# A minibinder for a Halomonadaceae gamma-glutamylcyclotransferase family protein

The target was a gamma-glutamylcyclotransferase family protein from Halomonadaceae.

Target sequence: MPHLLFVYGTLKRGFANHAGYLGEAEFLDLAVTCEPFPLVLNGPRFSPVLVDAQGKGLKVQGELYRVDAPTLDELDRLERVNERDGYRRRRLAIADPSGQVRAAWSYLKPPSWVEDVRSEPMAVYDDDRYRPRPDA

Starting binder: MEEEIAELENARDVVDAFLDMLERMQRRDPGDPRIRRRLRANRRRFEAISQRLYELAGLDYKKLP

Backbone model:
Amino acid sequence: MPHLLFVYGTLKRGFANHAGYLGEAEFLDLAVTCEPFPLVLNGPRFSPVLVDAQGKGLKVQGELYRVDAPTLDELDRLERVNERDGYRRRRLAIADPSGQVRAAWSYLKPPSWVEDVRSEPMAVYDDDRYRPRPDA
Amino acid sequence: MEEEIAELENARDVVDAFLDMLERMQRRDPGDPRIRRRLRANRRRFEAISQRLYELAGLDYKKLP
């Protein structure tokens, strides 16, 4: 069963994790969250993190993909879903440039899991300081 | 009425976000006609939503930015 995925950070085209995880996935369109969320750079690796504080921050710009279940499982492992140091996967209302709204998966952190914030809330992630996790 | 206004305000904010995205893309690639077409379409949508909000609010248009 195909899934819709909204990406806002390093999974976007041209960023560190795109080719390895979404290189074979179907790009659907540009996308924006229907509700505002804080998007910040987090920690010494400057990781882009979408904070699960709906109504705060800005409407976040990103990309919408169609992914299969194996790809979603692999992304869950990358994002350490439901681990204290990882993300939770949540459905968000996502708009495309024509105004069509769809529910899509995205990876967020609860506010209490976000420490060491290194930016103001952003509408778009376009920072080049990201450092992948060390091999472990 | 109040619910409709909130939905239109949210829709206008979404369109504004796309305009911001598309304008940045246009600065990086000024000759792309697909970006221009999308900018025109979303500008029209922004204007239409703004006009509807004006009508629902019953405001004097001289007092709107």
């Amino acid at each position: 069963m195909p899934h819709l995925l909204f990406v806002y950070g390093t999974l976007k085209r041209g960023f560190a994790n795109h080719a390895g995880y979404l290189g074979e996935a179907e790009f659907l369109d540009l996308a924006v969250t229907c509700e505002p969320f804080p998007l910040v750079l987090n920690g010494p690796r400057f990781s882009p993190v979408l904070v699960d504080a709906q109504g705060k921050g800005l409407k976040v710009q990103g990309e919408l993909y169609r992914v299969d279940a194996p790809t979603l499982d692999e992304l869950d492992r990358l994002e350490r879903v439901n681990e204290r140091d990882g993300y939770r996967r949540r459905r968000l209302a996502i708009a495309d440039p024509s105004g069509q709204v769809r529910a899509a998966w995205s990876y967020l952190k609860p506010p209490s899991w976000v420490e060491d914030v290194r930016s103001e809330p952003m509408a778009v992630y376009d920072d080049d300081r990201y450092r992948p996790r060390p091999d472990a | 009425m109040e619910e409709e206004i909130a939905e239109l305000e949210n829709a206008r904010d979404v369109v504004d976000a796309f305009l911001d995205m598309l304008e940045r893309m246009q600065r990086r690639d000024p000759g792309d006609p697909r970006i221009r077409r999308r900018l025109r379409a979303n500008r029209r949508r922004f204007e239409a939503i703004s006009q509807r909000l004006y009508e629902l609010a019953g405001l004097d248009y001289k007092k709107l930015p």

Every structure and binding outcome here was predicted, and none came from measurement.

## The surface around target V32 and Q61

The first candidate, A17T, was a far poorer predicted binder than the starting design, which remained the baseline. A17, in the binder's first helix, had rested against target V32. Threonine's branched, polar side chain may have fitted badly there, although no reliable pose emerged to confirm this.

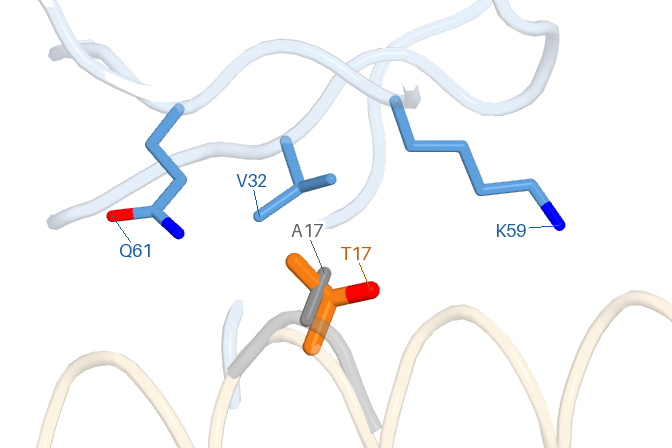
A17T beside target V32, K59 and Q61, with the old side chain in gray, the new one in orange and target residues in blue. Dashes in these pictures mark polar contacts in a single prediction; only those that persist from model to model count as bonds in the text.

R24W also came out far behind in the prediction. Binder R24 had hydrogen-bonded to target Q61, and with tryptophan the binder's placement became uncertain. A rigid aromatic group was probably a poor replacement for a flexible, charged donor.

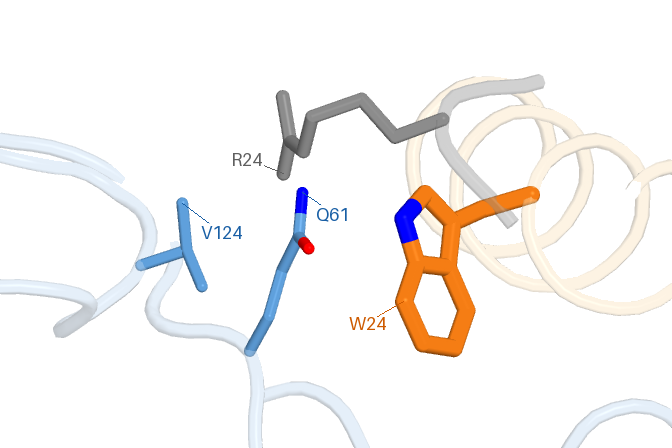
R24W near target Q61 and V124.

For D20N with R38W, the predicted effect was negative. Binder D20 had hydrogen-bonded to target Q61, which asparagine only grazed. In the second helix, tryptophan kept R38's contact with target P97 and reached target L30, but gave up the salt bridge to target D29. Either polar loss could have outweighed the added packing.

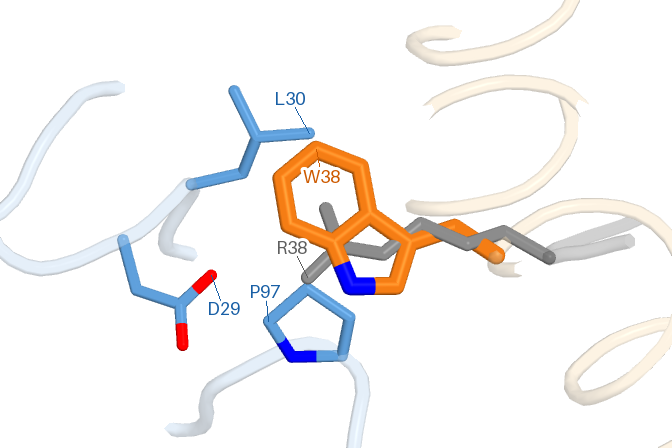
R38W among target D29, L30 and P97.

A17G had a strongly negative predicted effect and yielded no dependable pose. Glycine removed the methyl group that had met target V32, and it also tends to loosen helices. Either might have mattered in this sequence.

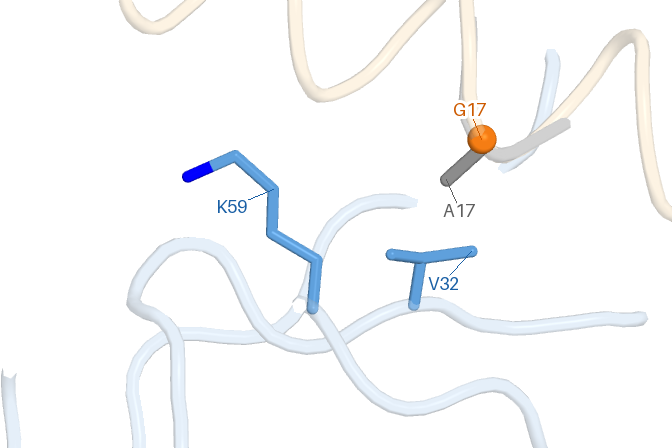
A17G laid onto the earlier pose, with target V32 and K59.

## Contacts with target K59, P97 and Q61

The candidate combining D13E and R45A came out behind in the prediction. Glutamate preserved D13's packing against target K59 and added a salt bridge. However, alanine lost R45's hydrogen bond to the backbone of target P97, and binder N42 lost its bond to that backbone too. Releasing this loop plausibly cost more than the new charge pair supplied.

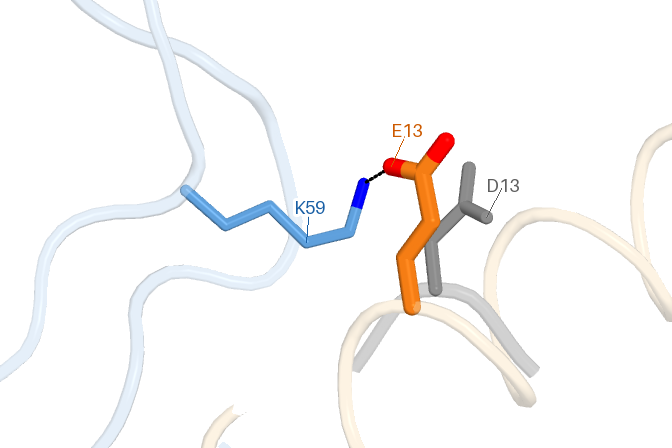
D13E beside target K59.

Together, D13M, L22V and R45M made a much poorer predicted binder that could not be placed reliably. In the baseline, binder D13 had leaned on target K59, L22 had brushed target L30, and R45 had bonded to the backbone of target P97. Methionine's side chain could not donate that bond, but the three effects were inseparable.

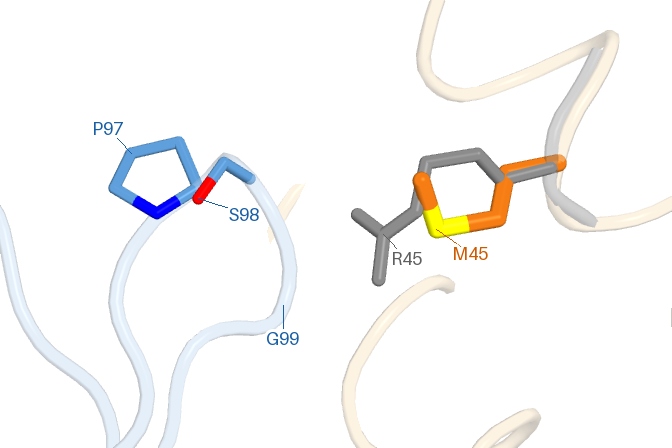
R45M laid onto the earlier pose, near target P97, S98 and G99.

With R24M, the predicted effect was negative. Methionine found no lasting partner, and target Q61 lost its hydrogen bonds to both binder R24 and binder D20. Taken with R24W, this suggested that arginine supported a polar network that neither hydrophobic replacement could sustain.

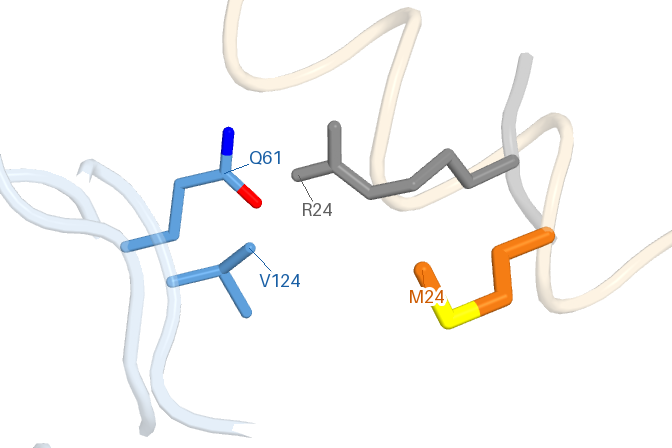
R24M near target Q61 and V124.

## The region around target C34, K59 and V32

V14I was a better predicted binder and became the baseline. Valine had lain against target K59, and isoleucine kept that contact while reaching target C34. Its extra carbon apparently filled available space while preserving valine's branched, hydrophobic character.

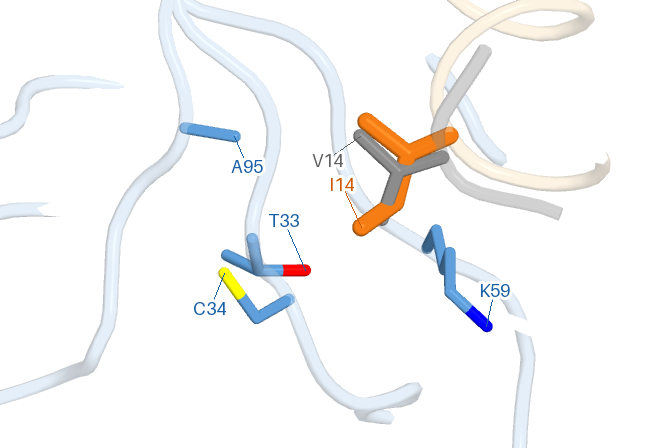
V14I among target T33, C34, K59 and A95.

N10S with N42Q came out ahead in the prediction, and both substitutions were carried forward. Serine retained N10's hydrogen bonding to target K59 and added a backbone hydrogen bond with it. Binder N42 by then only skimmed target P97, whereas the longer glutamine bonded to its backbone. Binder I14 also exchanged target C34 for V32, and binder A17 gained contact with target Q61. The helix may have settled differently, but neither substitution could be credited alone.

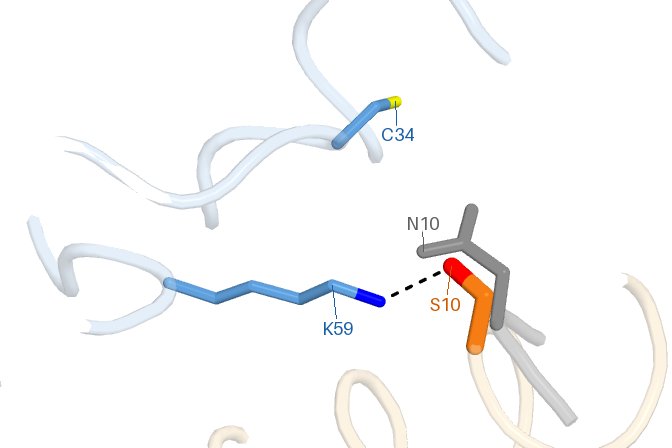
N10S beside target C34 and K59.

The combination of S10Q, I14W and R45L had a strongly negative predicted effect, leaving the complex uncertain. Binder S10 had bonded to target K59, I14 had nestled among target V32, K59 and A95, and R45 had bonded to the target backbone at P97 and S98. Tryptophan may have been too large, and leucine lacked arginine's donors.

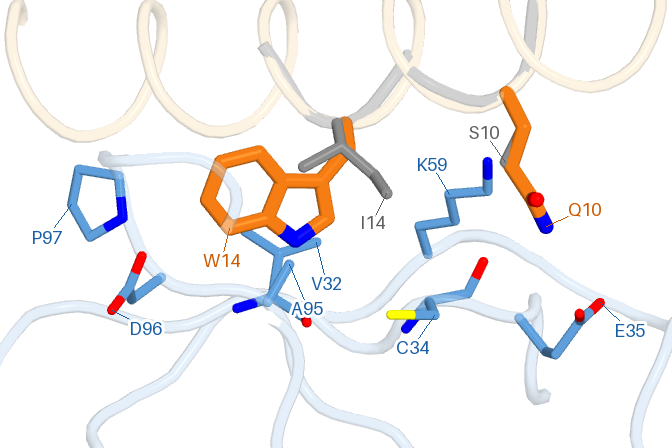
I14W and S10Q laid onto the earlier pose, with target V32, C34, E35, K59, A95, D96 and P97.

A17G, tried on the updated baseline, again fell far behind in the prediction. Alanine had been touching both target V32 and Q61, and no trustworthy pose was found without it. Its packing or its helix preference apparently still mattered.

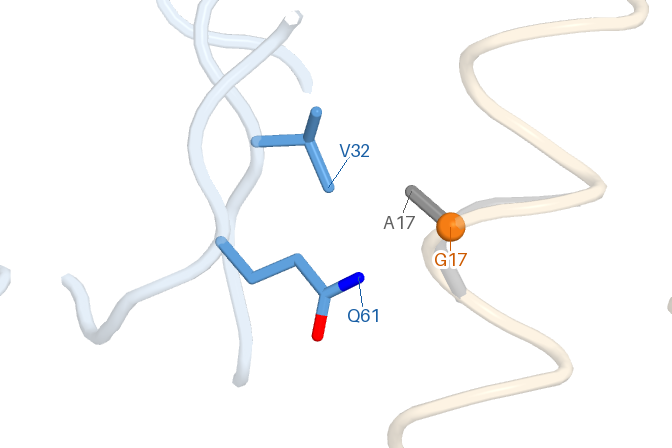
A17G laid onto the earlier pose, with target V32 and Q61.

## The binder's periphery and the approach to target K59

L59I left predicted binding essentially unchanged and was not retained. At this position in the binder's second helix, neither leucine nor isoleucine engaged the target persistently, consistent with a neutral exchange of similar side chains.

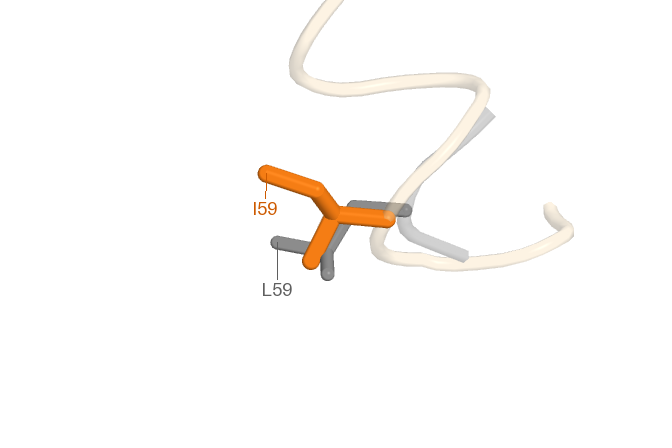
L59I, with no target residue close enough to be drawn.

S10E gave a poorer predicted binder. Glutamate formed a salt bridge with target K59 but surrendered serine's hydrogen bonds, including the backbone one. A small polar residue seemed to suit this spot better than a longer one with a complementary charge.

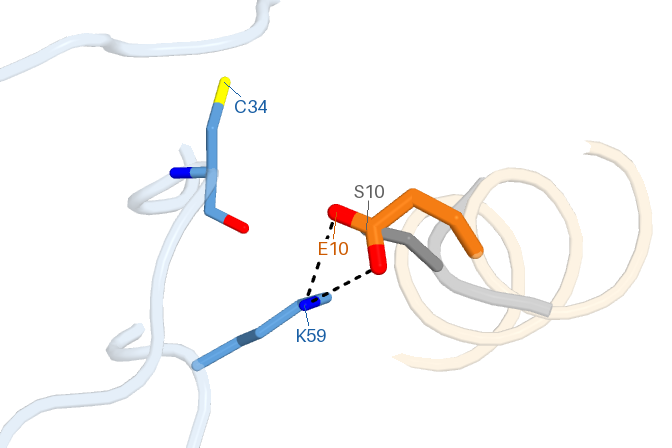
S10E beside target C34 and K59.

For A11E, A17G and R34E together, the predicted effect was positive, and all three entered the baseline. Binder E11 lightly touched target K59, where alanine had made no lasting contact, and binder position 34 had no steady partner before or after. G17 only grazed target V32 and Q61, against which alanine had packed, while binder D20 gained packing against Q61.

These contacts did not explain the improvement, since A17G alone had twice been strongly unfavorable. The new glutamates may have altered the binder's electrostatics or helix stability enough to accommodate glycine.

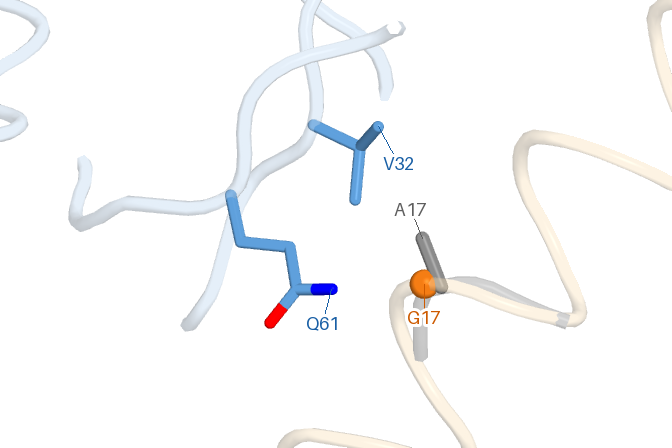
A17G beside target V32 and Q61.

## The hydrophobic patch around target L30

F18M came out far behind in the prediction, with no reliable placement. The binder's phenylalanine had spanned target L30, A31, V32, D96 and P97. Methionine was also hydrophobic, so the loss suggested a need for the ring's broad, rigid shape.

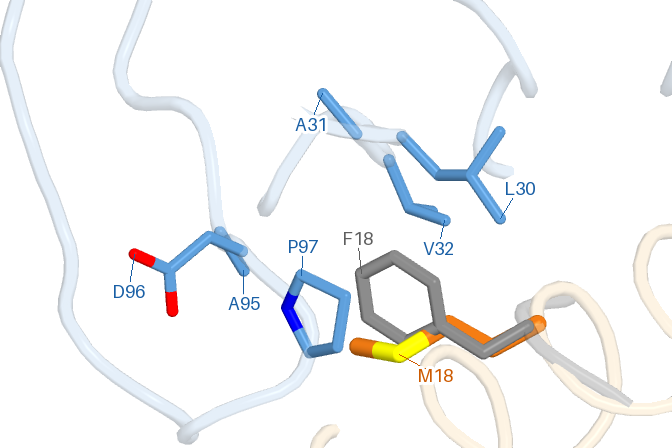
F18M laid onto the earlier pose, among target L30, A31, V32, A95, D96 and P97.

A candidate carrying D13Y, I14V and F18K was a far poorer predicted binder. It adopted a different pose, in which all three positions lost their steady contacts with the target surface around K59, V32 and P97. Placing charged lysine on a largely nonpolar patch was a likely cause, though it was not tested alone.

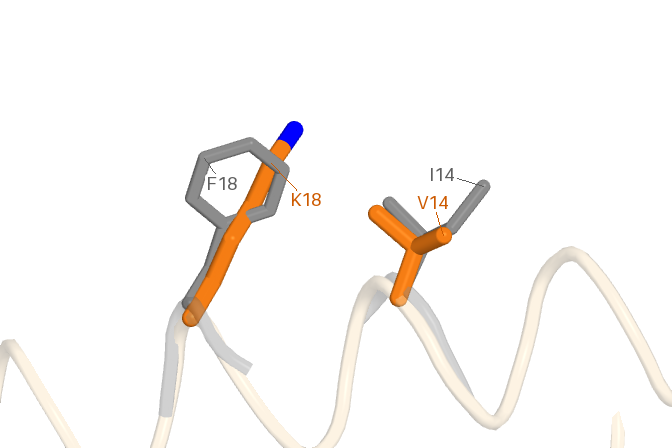
F18K and I14V, with the old binder laid onto the new pose and no target residue close enough to be drawn.

The predicted effect of F18I with M21V was strongly negative, and the pose was uncertain. The pair removed the aromatic ring and shortened binder M21, which had lain against target L30 and Q61. The smaller, branched replacements probably could not cover the same surface.

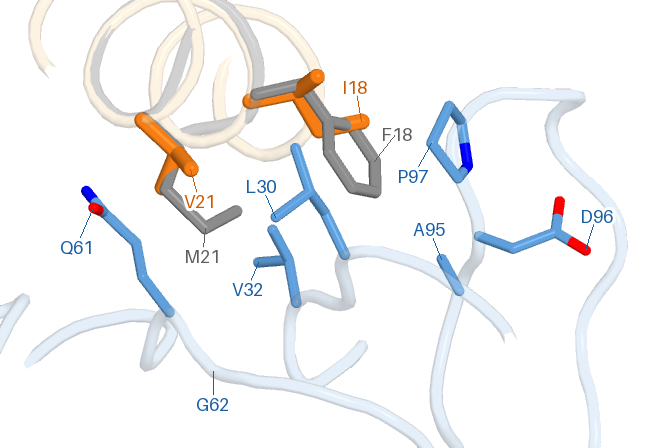
F18I and M21V laid onto the earlier pose, with target L30, V32, Q61, G62, A95, D96 and P97.

S10R, E11A and M21V together finished far behind in the prediction, without a dependable complex. They put at risk S10's hydrogen bonds to target K59, E11's light contact with that lysine, and M21's reach to target L30 and Q61. M21V had now appeared in two unfavorable candidates, but never by itself.

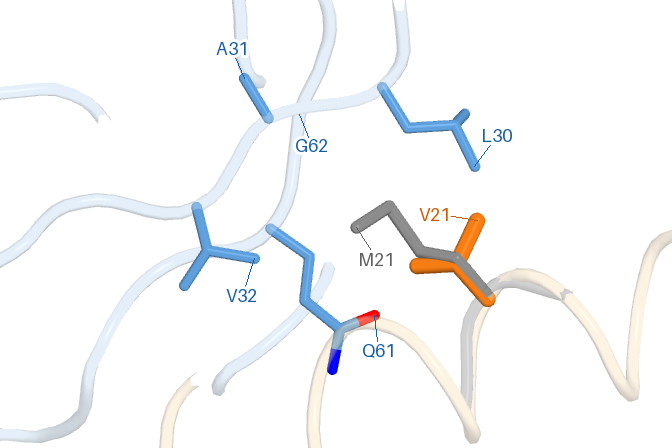
M21V laid onto the earlier pose, with target L30, A31, V32, Q61 and G62.

D13H with M25R produced a much poorer predicted binder. Histidine kept D13's contact with target K59 and added target L58, while arginine kept M25's contact with target L30 and added a salt bridge to target E63. The contacts, richer than before, did not account for the decline.

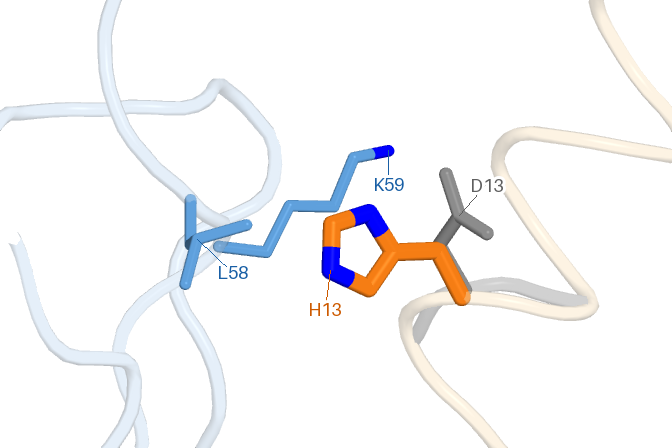
D13H beside target L58 and K59.

## The interface as a whole

The best design was the baseline established by A11E, A17G and R34E, which also carried V14I, N10S and N42Q. It was a far better predicted binder than the starting design, and its interface was modelled with confidence.

Final binder: MEEEIAELESERDIVDGFLDMLERMQRRDPGDPEIRRRLRAQRRRFEAISQRLYELAGLDYKKLP

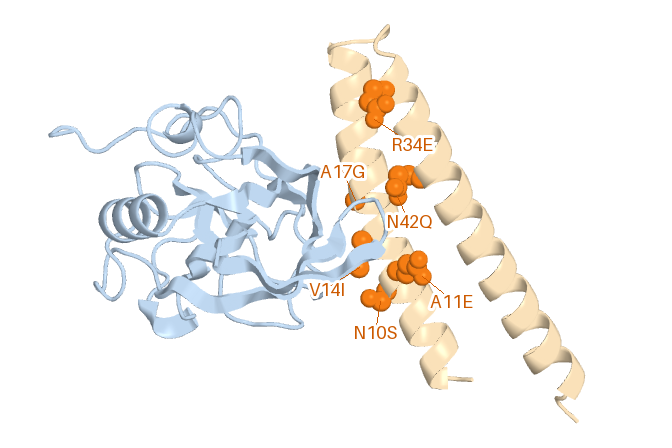
The final complex, with the target in pale blue, the binder in pale orange and side chains that differ from the start as orange spheres.

The predictions favored a hydrophobic face on the binder's first helix. Aromatic F18 covered the target surface between L30, V32 and P97, while I14, preferred over valine, met target V32, K59 and A95. Binder M21, L22 and M25 gathered around target L30.

Around that face, they favored well-placed polar groups. The binder's small S10 hydrogen-bonded to target K59, with D13 resting alongside, and D20 bonded to target Q61. Binder R24, initially a partner of Q61, ended in a salt bridge with target D126, and binder R38 paired with target D29. The long donors Q42 and R45 held the backbone of target P97.

The predictions disfavored replacing the ring at binder position 18, putting hydrophobic residues at 24, or introducing glutamate at 10 or threonine at 17. Removing R38 or R45 and shortening M21 also looked risky, though these were tested only in combinations. Position 17 appeared to need a very small residue, with glycine accepted only alongside A11E and R34E. An added salt bridge was not enough to improve predicted binding, particularly when existing hydrogen bonds were lost with it.